The target is the FlgN protein from Desulfosporosinus: MINNEVNNLCRGICEKLTLNLEGFKQMLELTQQLEAKSPDNEVEPIHEMFEQRQVLINKVDEVNKEINVIHNQIINILNIRSFTLESLESYISDEMYKSLTTIYSQLNNVIVQIEAIDKEYKEKAEMAREAIKLQILRFHSALRKNQMYHKNHKLAPRFVDKKG

The starting binder is a nanobody, numbered sequentially along its chain: QVQLQESGGGLVQAGGSLRLSCAVSGSTVGDIIMDWYRQAPGKQRELVASLINGRPIEYADSVKGRFTITRDNAKNTVYLQMNSLKPEDTAVYYCHAETQPNRYLPFSRAYWGQGTQVTVSS

None of these binders was made or tested, and every structure and binding effect is a computed prediction.

The first design carries R109L. In the binder's CDR3 loop, R109 forms a salt bridge with target E86 and rests against target L85, T101 and Y104. The substitution greatly loosens the predicted grip, and no reliable bound arrangement emerges. Leucine probably lacks the reach to replace what arginine supplies, so the starting design stays.

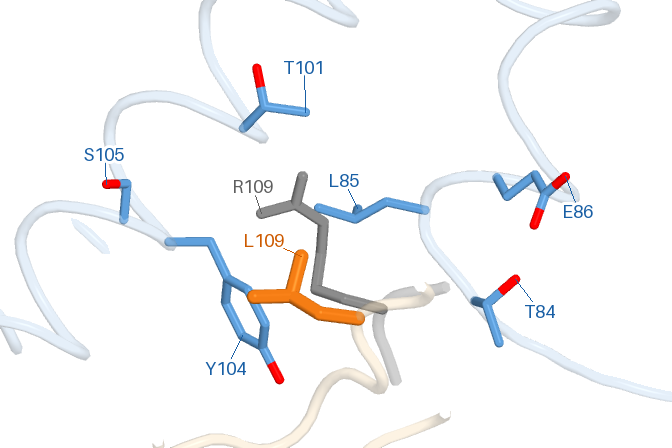
R109L, with the old side chain in gray, the new one in orange, and target residues including L85, E86 and Y104 in blue. Each close-up shows one of several predicted models, with close polar atoms joined by dashes; only those that persist from model to model count as bonds in the text.

P106L replaces a CDR3 proline that touches target I67. Predicted binding is much weaker than for the running best. The model cannot place this binder with confidence, but the loop may depend on proline's rigid ring for its shape.

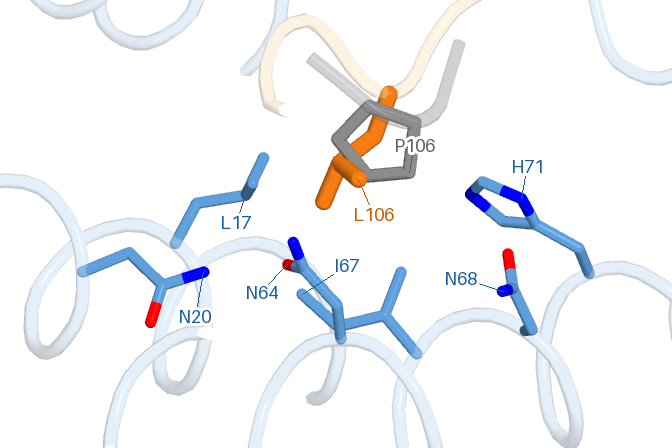
P106L near target L17, N64 and I67.

R109V removes the arginine's salt bridge to target E86 and its neighboring contacts, this time in favor of valine. It yields a far looser binder in the prediction, again without a dependable pose. Like leucine, valine seems too short to span this patch, and it offers nothing polar to the glutamate.

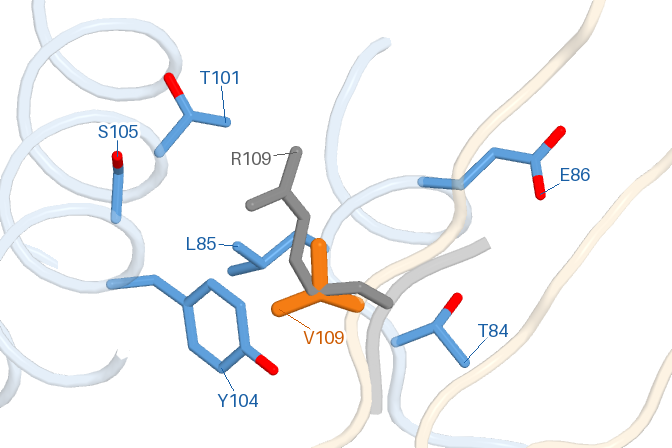
R109V beside target L85, E86 and Y104.

F107G strips a CDR3 side chain that lies against target I13, I67, H71 and F83, at a position whose backbone hydrogen-bonds to target Y104. I'd call it a predicted winner, and it becomes the running best.

Glycine only grazes the target, and the binder shifts. Binder D35 and E98 gain salt bridges to target R81, and binder I33 settles against that same arginine. In exchange, CDR1 residues S27 and V29 lose their backbone hydrogen bonds to target N108. Removing the bulky ring plausibly frees the nanobody to sit where the charges pair better.

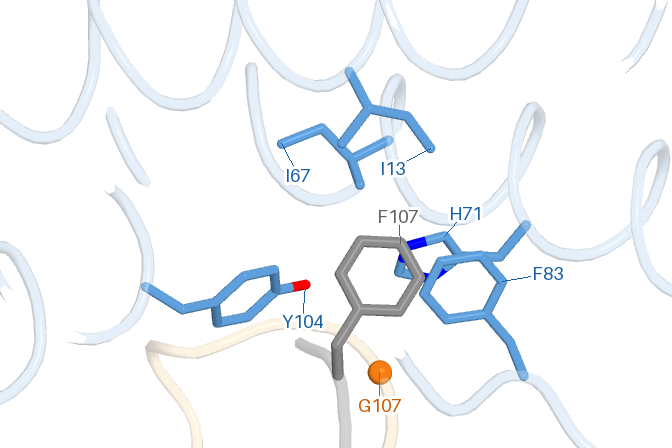
F107G among target I13, I67, H71, F83 and Y104.

With F107G carried forward, L105S changes a CDR3 leucine nestled among target Y104, L107, N108 and I111. The modelled grip loosens sharply, leaving no trustworthy pose. Small, polar serine is probably a poor match for the largely hydrophobic surface that leucine fits.

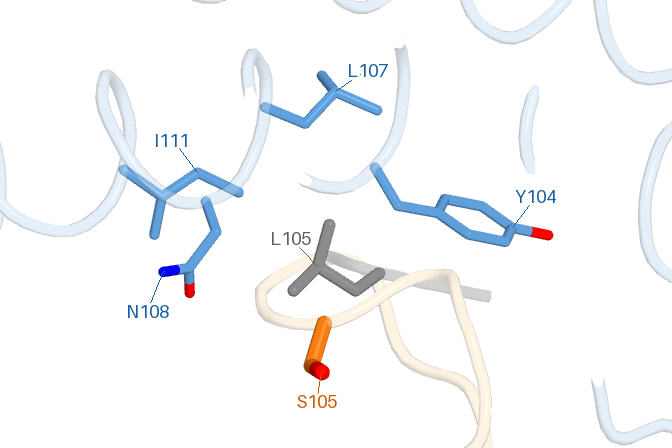
L105S with target Y104, L107, N108 and I111.

E98N alters the CDR3 glutamate that pairs with target R81, hydrogen-bonds to target S82 and touches target T84. Computed binding weakens relative to the running best. Asparagine keeps the S82 and T84 contacts but, being neutral, cannot form the salt bridge. That loss is the likely cost.

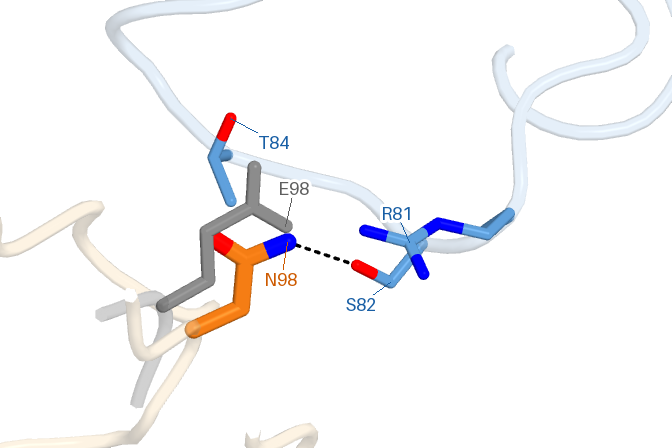
E98N next to target R81, S82 and T84.

L105M puts methionine in place of the leucine contacting target Y104, L107, N108 and I111. The expected result is a much looser binder, and its placement is uncertain. Methionine is also hydrophobic, which suggests that this site needs leucine's branched shape as well as its greasiness.

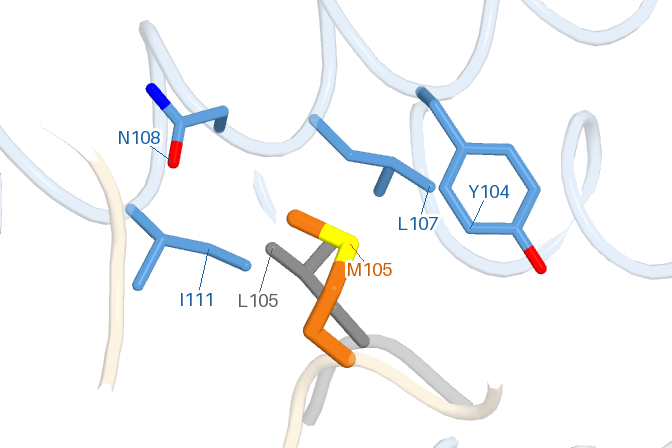
L105M with target Y104, L107, N108 and I111.

R109W replaces an arginine that now touches target L85 and forms a salt bridge with target E86. I'd call it about neutral for predicted binding, so the running best keeps arginine. Tryptophan leans on target Y104, while binder H96 and W112 pick up hydrogen bonds to target E86. These gains may offset both the lost bridge and a new, unfavorable approach of binder E98 to that glutamate. The bridge thus appears replaceable, at least with F107G, which the leucine and valine designs lacked.

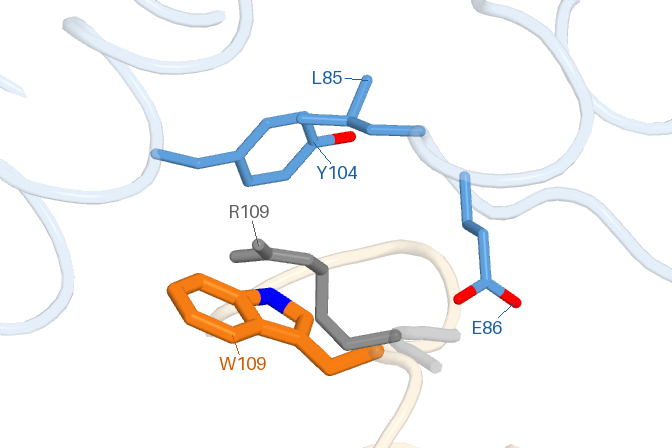
R109W beside target L85, E86 and Y104.

Y104E changes the binder's own Y104, a CDR3 residue that lies against target F24 and I57 and hydrogen-bonds through its backbone to target N64. The predicted hold becomes far weaker. Glutamate keeps the F24 contact and the backbone bond but loses I57. The binder also shifts, giving up contacts with target L17, I111 and E115. A charge probably sits badly on this hydrophobic patch and unsettles the neighboring loop residues.

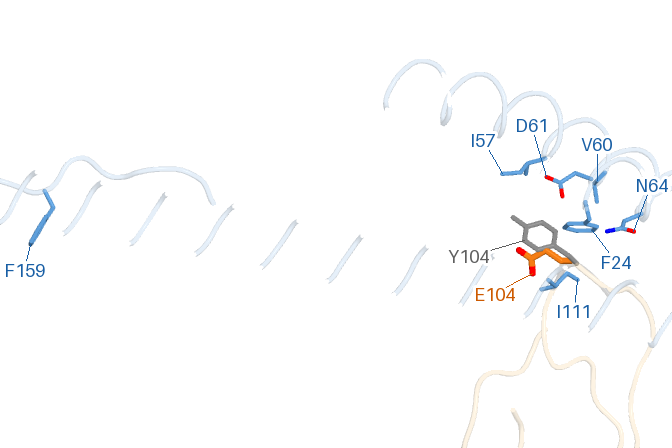
Binder substitution Y104E near target F24, I57 and N64.

S108K lengthens a CDR3 residue whose backbone hydrogen-bonds to the backbone of target F83. Predicted binding improves, making F107G/S108K the running best. Lysine retains that bond, adds another to the backbone of target L85 and rests against target S82, although binder P106 loses touch with target H71. The longer side chain may help align the two backbones, and no salt bridge appears for its charge.

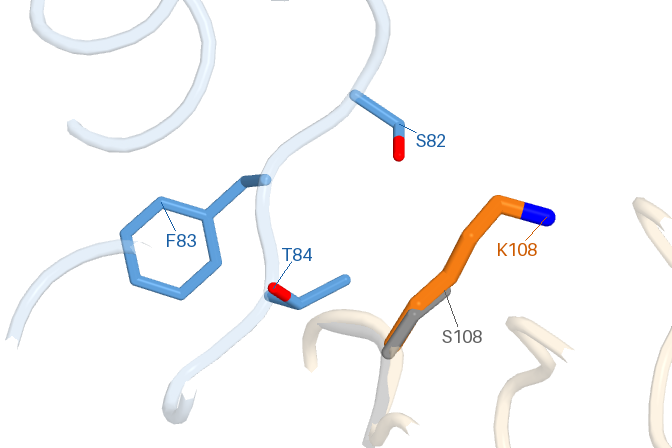
S108K alongside target S82, F83 and T84.

On that background, L105G removes the side chain seated against target Y104, L107, N108 and I111. This yields a far looser binder in the model. Glycine merely brushes target N64 and I111, and binder N102 and P106 trade old contacts for new ones. The rearrangement apparently cannot make up for leucine's close fit.

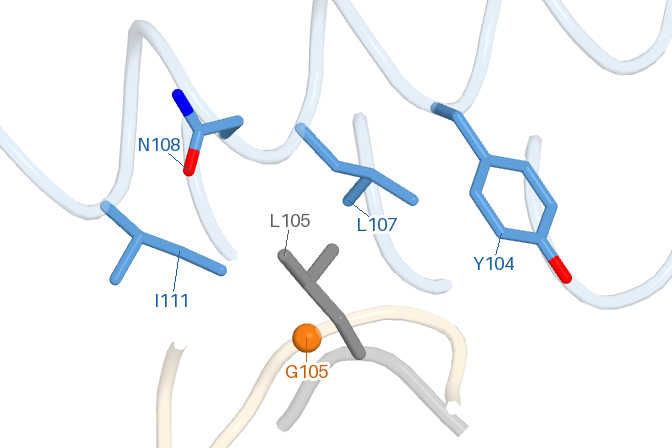
L105G with target Y104, L107, N108 and I111.

R103K swaps one positive residue for another in CDR3, where the arginine now only skims target D61 and N64. I'd call it a predicted draw, and it is not kept. Lysine makes just a glancing contact with N64, so there seems to be little at stake here.

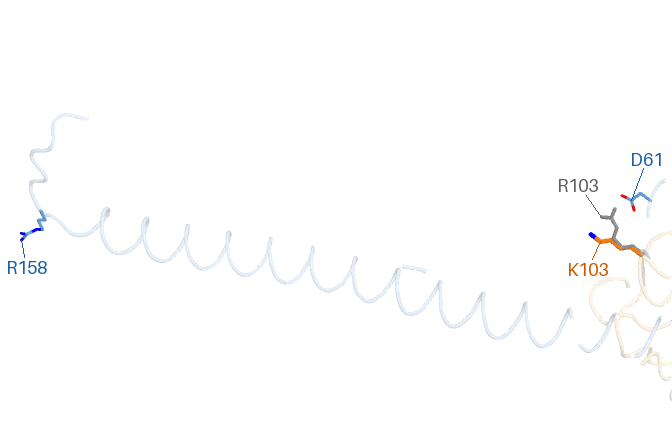
R103K near target D61 and R158.

Q100P introduces proline at a CDR3 position with no steady target contact. The computed grip loosens. Proline makes no lasting contact either, but binder N102 trades its hydrogen bond to target E115 for one to target N108, and binder K108 leaves target S82. The effect is probably indirect, with proline's constrained backbone reshaping the loop.

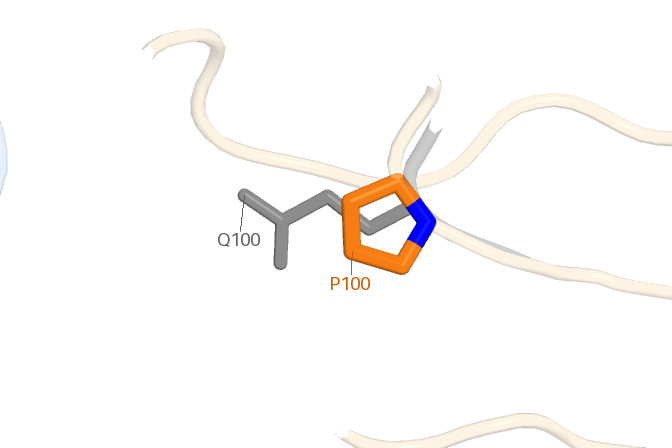
Q100P, with no target residue close enough to be drawn.

N102W replaces the CDR3 asparagine that hydrogen-bonds to target E115. Binding is predicted to be weaker than for the running best. Tryptophan lies against target I111 and E115 without that bond, and nearby loop contacts change. The added bulk seems a poor trade for a well-placed polar interaction.

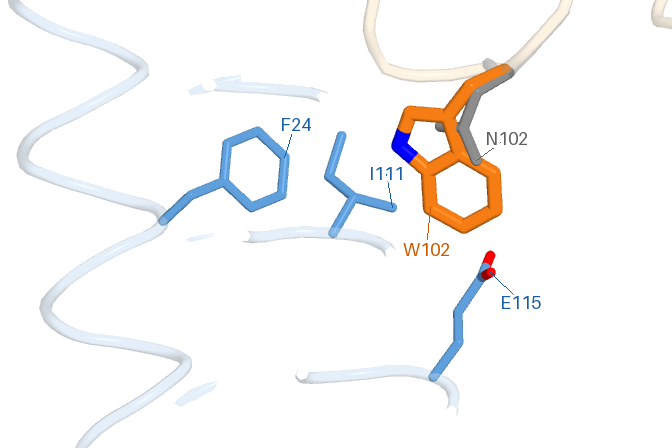
N102W near target F24, I111 and E115.

T28R changes a CDR1 threonine that has no consistent target contact in the running best. It yields a binder of about the same predicted strength and is not carried forward. Arginine finds no steady partner either, which likely explains the indifference.

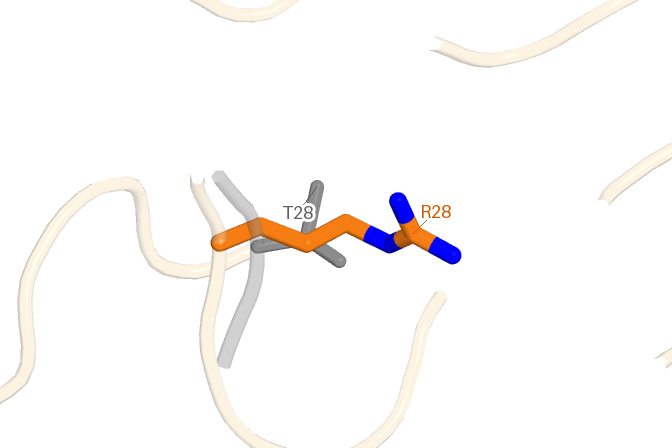
T28R, with no target residue near enough to show.

The best design overall is F107G/S108K, predicted to bind far better than the start, with moderate confidence in its modelled interface: QVQLQESGGGLVQAGGSLRLSCAVSGSTVGDIIMDWYRQAPGKQRELVASLINGRPIEYADSVKGRFTITRDNAKNTVYLQMNSLKPEDTAVYYCHAETQPNRYLPGKRAYWGQGTQVTVSS

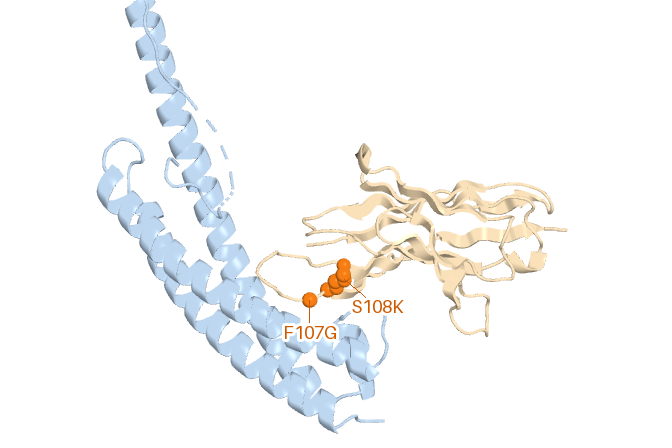
The final complex, with the target in pale blue, the binder in pale orange and the F107G/S108K substitutions as orange spheres.

The predictions favor a binder that meets FlgN mainly through CDR3. Its hydrophobic center is binder Y104 against target F24 and I57, binder L105 against target Y104, L107, N108 and I111, and binder P106 against target L17 and I67. Next to these, glycine is preferred over phenylalanine at binder position 107, and lysine over serine at 108, where the backbone pairs with target F83 and L85.

Around that center, the predictions favor acidic side chains at binder positions 35 and 98 to meet target R81, with binder I33 alongside, and a compact hydrogen-bond donor at 102 for target E115. Binder position 109 appears to need a large side chain, either arginine for target E86 or, with F107G in place, tryptophan against target Y104. The binder changes to avoid are shorter aliphatic residues at 109, a negative charge at 104, loss of the charge at 98, bulk at 102, proline at 100, and replacing P106 or L105, the latter even with something as similar as methionine.